Nanobody design against a DUF4406 domain-containing protein

A tryptophan, the only one in the site, marks one end of a helical surface on the target, a DUF4406 domain-containing protein. The surface mixes leucines and isoleucines with charged side chains. All structures and binding effects described here are computed estimates that only experiments could confirm.

Target sequence: MKIYISGKISGTDLTETRKRFAAVAKVMKRLGVEPVNPLENGLSEHDSWEAHMLKDIADLLQCKAIYMLQGWQESKGARIEYYIATKKRMPIMYEVEQAMISENE

Starting nanobody: QVQLVESGGGLVQPGGSLRLSCVASGFTSGIVFMNWFRQAPGKEREFVAGVLLDFDFTYYADSVKGRFTVSRDDAKNTVYLQMNSLKPEDTGVYYCKRHDLDKKEYLWGQGTQVTVSS

This is the structural model for those sequences.
């Protein structure tokens, strides 16, 4: 079962963003799910936005579900992925707000 | 088979406007990108703007944001590129590209020349 990780990448601190995506992927792997992380798709910051979106959507279409990270609404790419998931009737899951989760840490 | 025909190119002064058309023959459905690319003399073909048809999502290269607008007329199977505030840097051959991600197919149009010169 493949789950696509969707969230804001452009205009962020890429070091922190890579950590966020990797942490989600690690949890998914522990739960026996195959994560699809767009930051590990072989493209770089030197590739065009359009090239990234085409690859990302192709990968999304091979997944069973999409997982929306907090802040996805501020990302054009993530909003496109969300609309595609909606139109394909793909299950949509959402990251819970970190402040609420981390209250007991 | 789907074919793409661009039109609307021409010679225009800086600050002027043009509207390009891309007519797609043949009906298709699915996750389809209709993109505009351009190629200046001696340069690589570069992305300009596009639309994801079934979701009416438009997107733009930074160099054209605020000046160019993508629109469509589904009854005519046509995608438009409205180009305003044209600059000499916008000169080139403009191509329409249709990319069907469900069928894993893409097609280029023949191109239409846009020249921005005083």
């Amino acid at each position: 079962m493949k789950i696509y990780i969707s969230g804001k990448i452009s205009g962020t601190d890429l070091t922190e963003t890579r950590k966020r995506f990797a942490a989600v992927a690690k949890v998914m792997k522990r739960l026996g799910v195959e994560p699809v992380n767009p930051l590990e798709n072989g493209l770089s910051e030197h590739d065009s936005w359009e090239a990234h979106m085409l690859k990302d959507i192709a990968d999304l279409l091979q997944c069973k579900a999409i997982y929306m990270l907090q802040g996805w609404q501020e990302s054009k790419g993530a909003r496109i992925e969300y609309y595609i998931a909606t139109k394909k009737r793909m299950p949509i899951m959402y990251e819970v707000e970190q402040a609420m989760i981390s209250e007991n840490e | 088979q789907v074919q793409l025909v661009e039109s609307g190119g021409g010679l225009v002064q800086p600050g002027g406007s043009l509207r390009l058309s891309c007519v797609a023959s043949g009906f298709t459905s699915g996750i389809v990108f209709m993109n505009w690319f351009r190629q200046a003399p001696g340069k690589e073909r570069e992305f300009v703007a596009g639309v994801l048809l079934d979701f009416d999502f438009t997107y733009y290269a930074d160099s054209v944001k605020g000046r160019f607008t993508v629109s469509r007329d589904d009854a005519k199977n046509t995608v438009y590129l409205q180009m305003n505030s044209l600059k000499p840097e916008d000169t080139g051959v403009y191509y329409c590209k249709r990319h069907d991600l469900d069928k894993k197919e893409y097609l280029w149009g023949q191109g239409t020349q846009v020249t921005v010169s005083s």

In the starting model, target W49 meets Y59 of the nanobody's CDR2, while binder L52, F55 and F57 cover the helix bearing target I80, Y83 and I84. Binder F33 and L101 rest against target I57, and binder D102 forms a salt bridge with target K88. Each round mutates the current lead, initially this nanobody.

Round 1. I31→N + F55→D, in CDR1 and CDR2, is predicted to destabilize the complex. Binder I31 originally touches target L61 and K88, and F55 lies against target Y83, I84 and K87. The variant cannot be placed reliably on the target. Loss of nonpolar surface is a plausible cause, but neither mutation can be singled out.

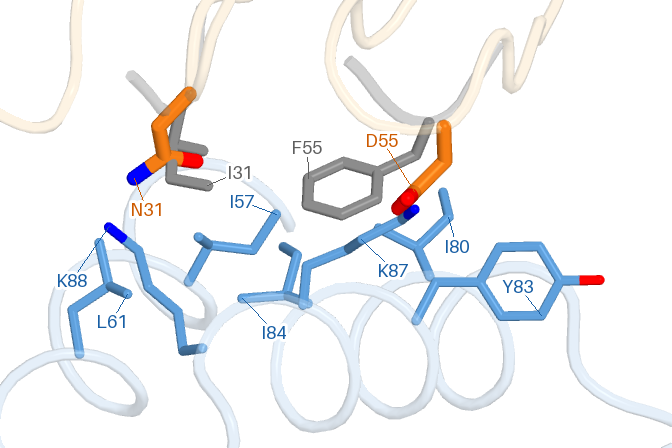
I31→N + F55→D overlaid on the earlier pose, with old side chains gray, new ones orange and target residues, including L61, Y83 and K88, blue. In every panel, a dashed line is a polar contact in that particular model; a bond that most other predictions lack is treated as absent in the text.

Round 2. D102→A in CDR3 is also predicted to destabilize the complex. Alanine lacks the carboxylate that pairs with target K88, and the model no longer settles on a dependable binding orientation. The charge pair may help hold this loop in place.

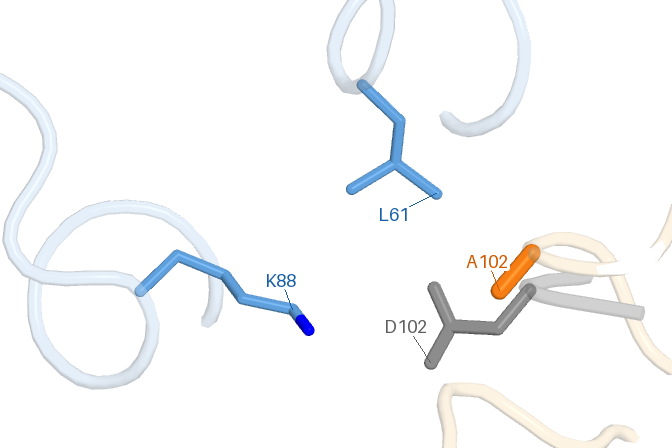
D102→A beside target L61 and K88.

Round 3. F55→S + Y106→E, in CDR2 and CDR3, is predicted to stabilize the complex and becomes the current lead. Serine keeps target Y83 but gives up I84 and K87, while binder position 106 makes no lasting contact before or after. Binder L52 and the D54 backbone now engage target Y83, and binder K97 forms a salt bridge with target E50, although CDR1 loses contacts with target L61 and I57. The smaller side chain may let the nanobody reseat, but the two mutations' contributions cannot be separated.

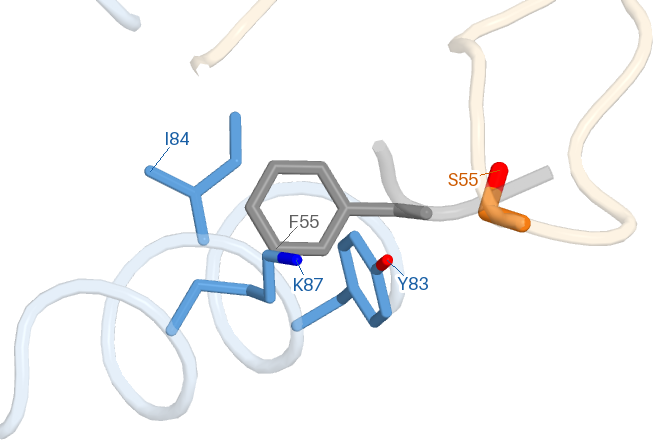
F55→S with target Y83, I84 and K87.

Round 4. With Y59→D in CDR2, predicted stability is essentially unchanged, so tyrosine stays. Aspartate preserves the contact with target W49, adds a hydrogen bond to it and forms a salt bridge with target K76. The cost of stripping water from a charged group may offset these gains.

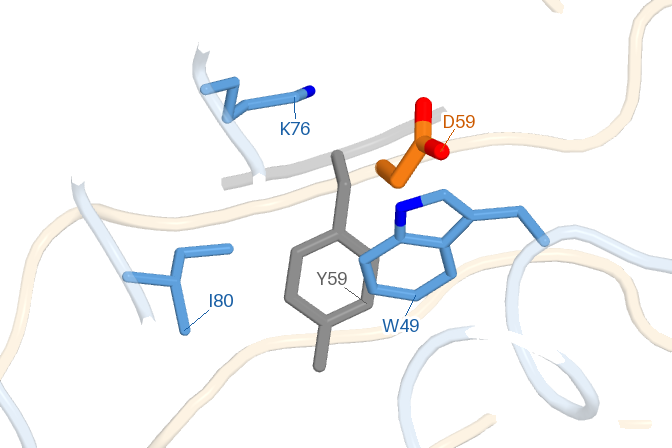
Y59→D with target W49, K76 and I80.

Round 5. L101→N in CDR3 makes little difference to predicted stability and is not kept. Leucine sits against target L54 and I57, whereas asparagine only grazes these and nearby A58 and L61. This suggests that leucine gains little from the nonpolar patch.

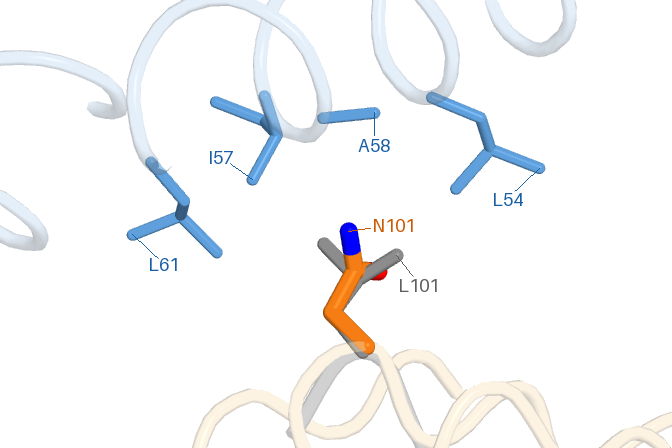
L101→N facing target L54, I57, A58 and L61.

Round 6. V32→I in CDR1 leaves the modelled complex about as stable as before, and valine remains. Neither side chain holds a contact with the target. Binder F33 regains target I57 and binder L101 reaches target L61, without evident benefit.

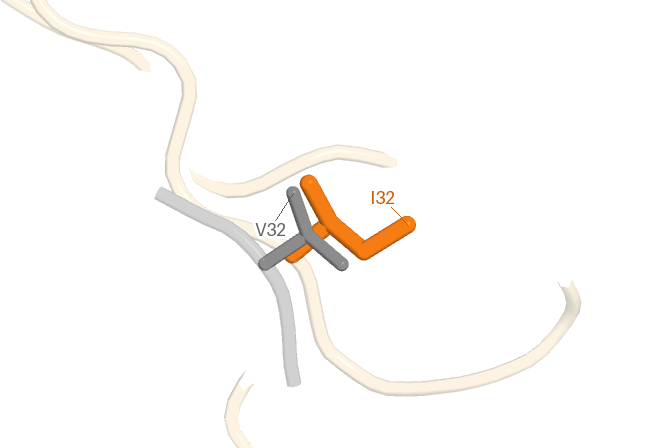
V32→I, with no target residue near enough to draw.

Round 7. L101→M in CDR3 is predicted to stabilize the complex and joins the current lead. Methionine retains target L54 and I57 and extends to A58, while binder F33 recovers its contact with target I57. A longer, flexible, unbranched side chain probably follows this nonpolar surface better than leucine does.

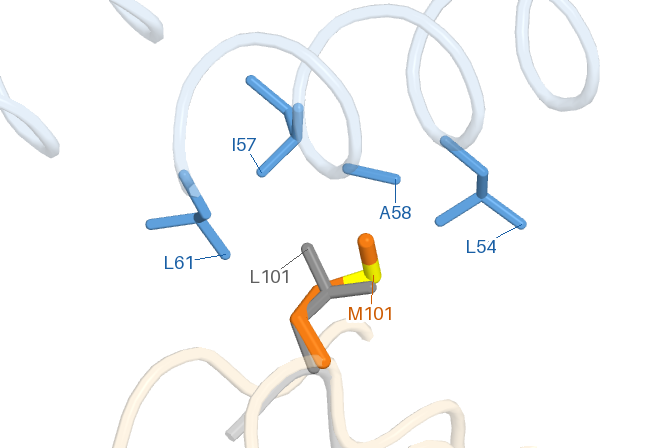
L101→M facing target L54, I57, A58 and L61.

Round 8. For S55→P in CDR2, the prediction is a destabilized complex, so serine stays. Proline keeps target Y83 and adds I80, but the surrounding contacts shift. Binder D54 engages Y83 more extensively while binder L52 loses it, and framework F37 parts from target E50. Proline's constrained backbone may distort the loop's fit.

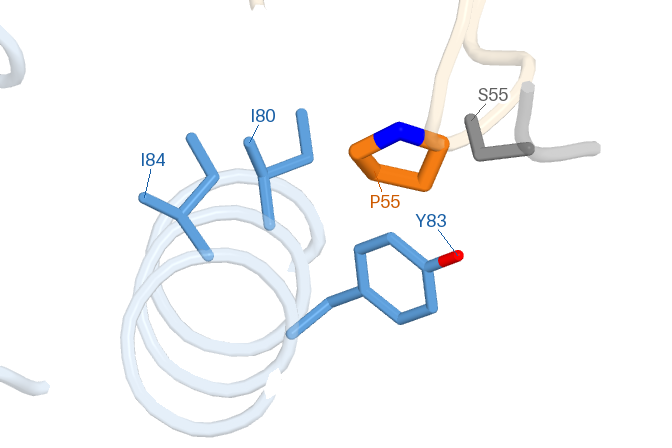
S55→P near target I80, Y83 and I84.

Round 9. H99→L in CDR3 is predicted to destabilize the complex and is dropped. Both side chains touch target L54, but with leucine present, binder M101 loses L54 and binder F37 loses target E50. The branched nonpolar side chain may displace its neighbours.

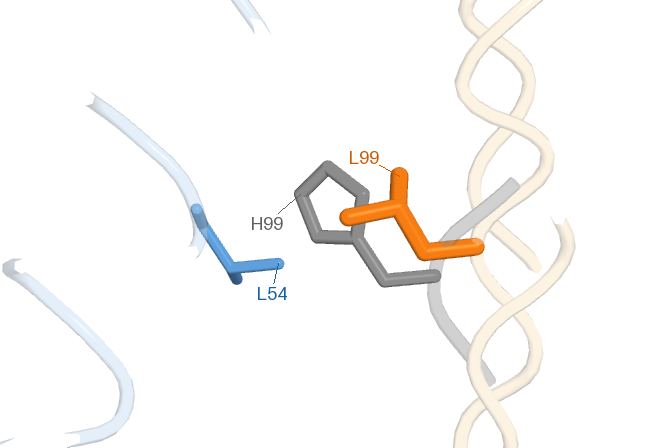
H99→L beside target L54.

Round 10. L52→I + Y59→R, both in CDR2, is predicted to destabilize the complex severely, and neither is retained. Binder position 52 trades target Y83 and I84 for I80, while arginine, like tyrosine, lies against target W49. Branching nearer the backbone could spoil the fit at 52, or arginine could be repelled by target K76; the pair leaves this unresolved.

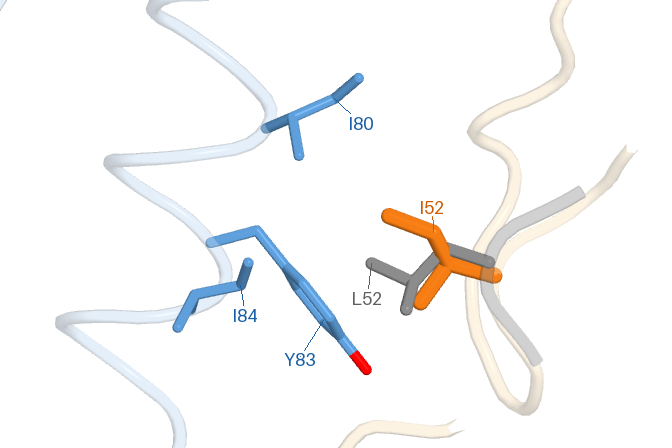
L52→I with target I80, Y83 and I84.

Round 11. F33→K + F57→W, in CDR1 and CDR2, strongly destabilizes the modelled complex, and the current lead stands. Binder F33 had covered target M53, L54 and I57, and binder F57 had covered target R79, I80 and Y83. No trustworthy arrangement emerges for the variant. A charge on a hydrophobic patch, an oversized ring, or both could be responsible.

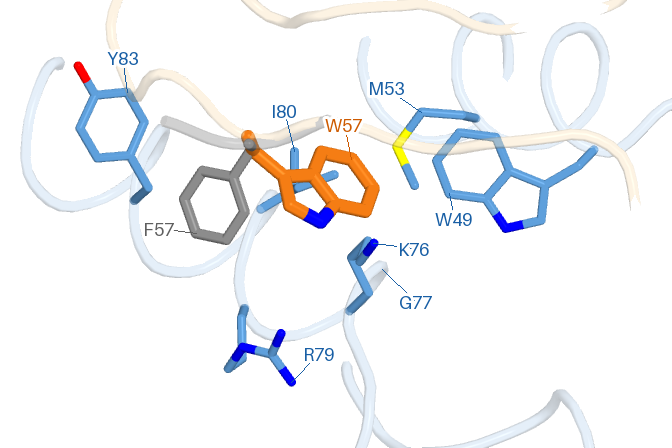
F57→W overlaid on the earlier pose, among target residues including W49, R79, I80 and Y83.

Round 12. D102→F in CDR3 is predicted to destabilize the complex and is set aside. The ring leans on target L61 and K88, but the salt bridge is gone. Taken with the alanine result, this suggests that nonpolar contact cannot replace the negative charge.

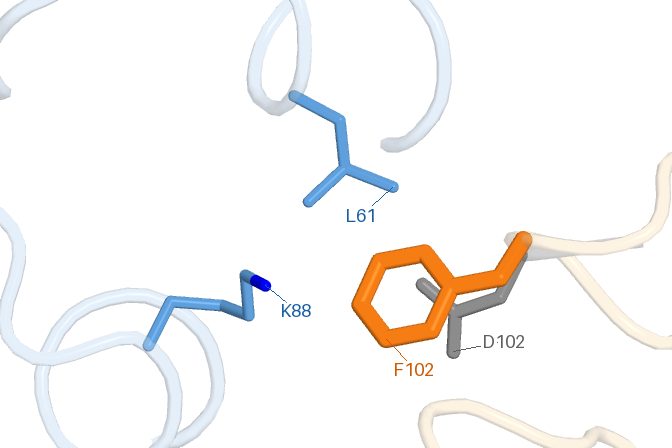
D102→F beside target L61 and K88.

Round 13. After D102→E, predicted stability holds level, and aspartate stays. Glutamate maintains the salt bridge and also lies along target K88, while binder I31 loses touch with that lysine. Charge appears to matter more here than side-chain length.

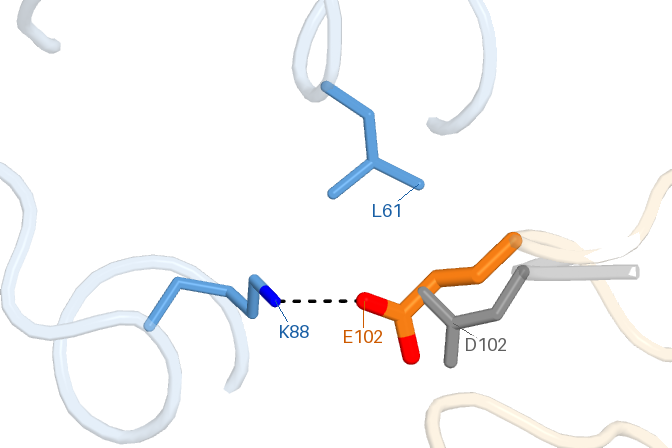
D102→E beside target L61 and K88.

Round 14. H99→N in CDR3 is predicted to stabilize the complex and is carried forward. Asparagine still meets target L54. Binder F47 gains target S48, binder N35 exchanges its hydrogen bond to target E50 for a packing contact, and binder I31 loses target K88. Given the leucine result, a compact polar residue seems to fit better, though the contacts do not clearly explain the gain.

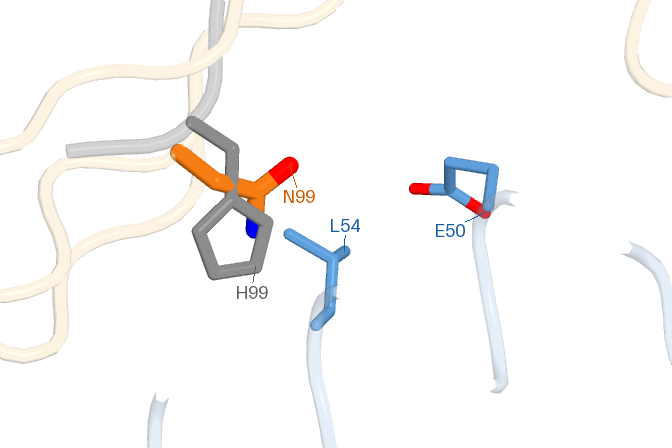
H99→N with target E50 and L54.

Round 15. V32→I + D102→E, in CDR1 and CDR3, is predicted to be neutral for the complex and is not adopted. Binder position 32 still makes no persistent contact, and glutamate preserves the salt bridge to target K88. The pair behaves as each mutation did alone.

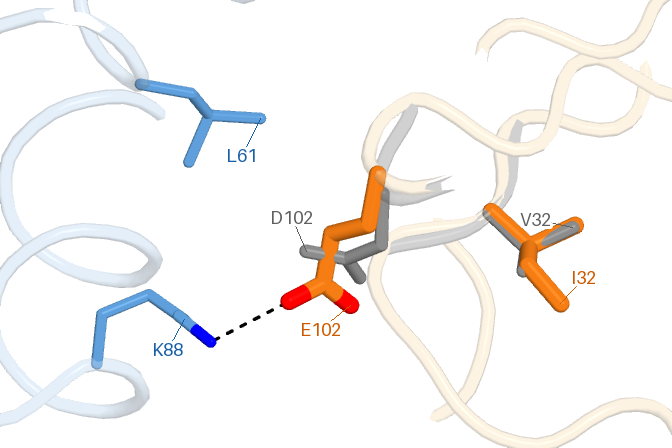
V32→I + D102→E with target L61 and K88.

Round 16. K104→R in CDR3 has no appreciable effect on predicted stability, so lysine remains. Lysine only brushes target Q62, and arginine finds no regular partner, which suggests a peripheral position. Binder I31 regains target K88 to no apparent advantage.

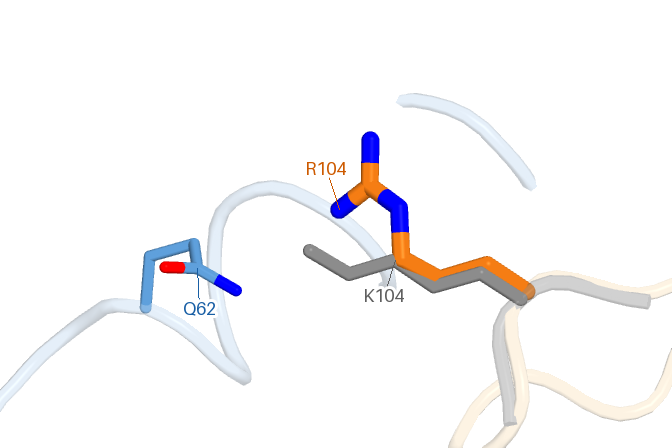
K104→R near target Q62.

The best design overall is the lead from round 14, carrying F55→S + H99→N + L101→M + Y106→E. Its complex is predicted to be much more stable than the starting one, and its interface is modelled with confidence.

Final nanobody: QVQLVESGGGLVQPGGSLRLSCVASGFTSGIVFMNWFRQAPGKEREFVAGVLLDSDFTYYADSVKGRFTVSRDDAKNTVYLQMNSLKPEDTGVYYCKRNDMDKKEELWGQGTQVTVSS

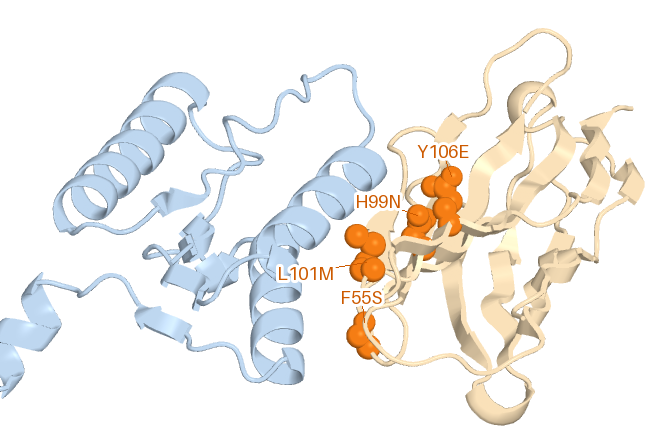
The whole final complex, with the target pale blue, the binder pale orange and side chains that differ from the start as orange spheres.

The predictions favor a binder that lays nonpolar side chains across both target helices. On one, binder F33 covers target M53, L54 and I57, with a flexible methionine preferred at binder position 101 and a compact, polar asparagine at 99. On the other, binder I31, L52 and F57 together cover target I80, Y83 and I84. A small serine suits binder position 55, although its benefit is seen only together with E106.

Charge pairs flank this core: binder K97 meets target E50, and target K88 favors either aspartate or glutamate at binder position 102. Opposite target W49, binder position 59 accepts tyrosine or aspartate, and positions 32 and 104 tolerate conservative changes.

The predictions argue against a nonpolar residue at 102, proline at 55 and leucine at 99. They also disfavor I31→N + F55→D and, more strongly, L52→I + Y59→R and F33→K + F57→W, each judged only as a pair.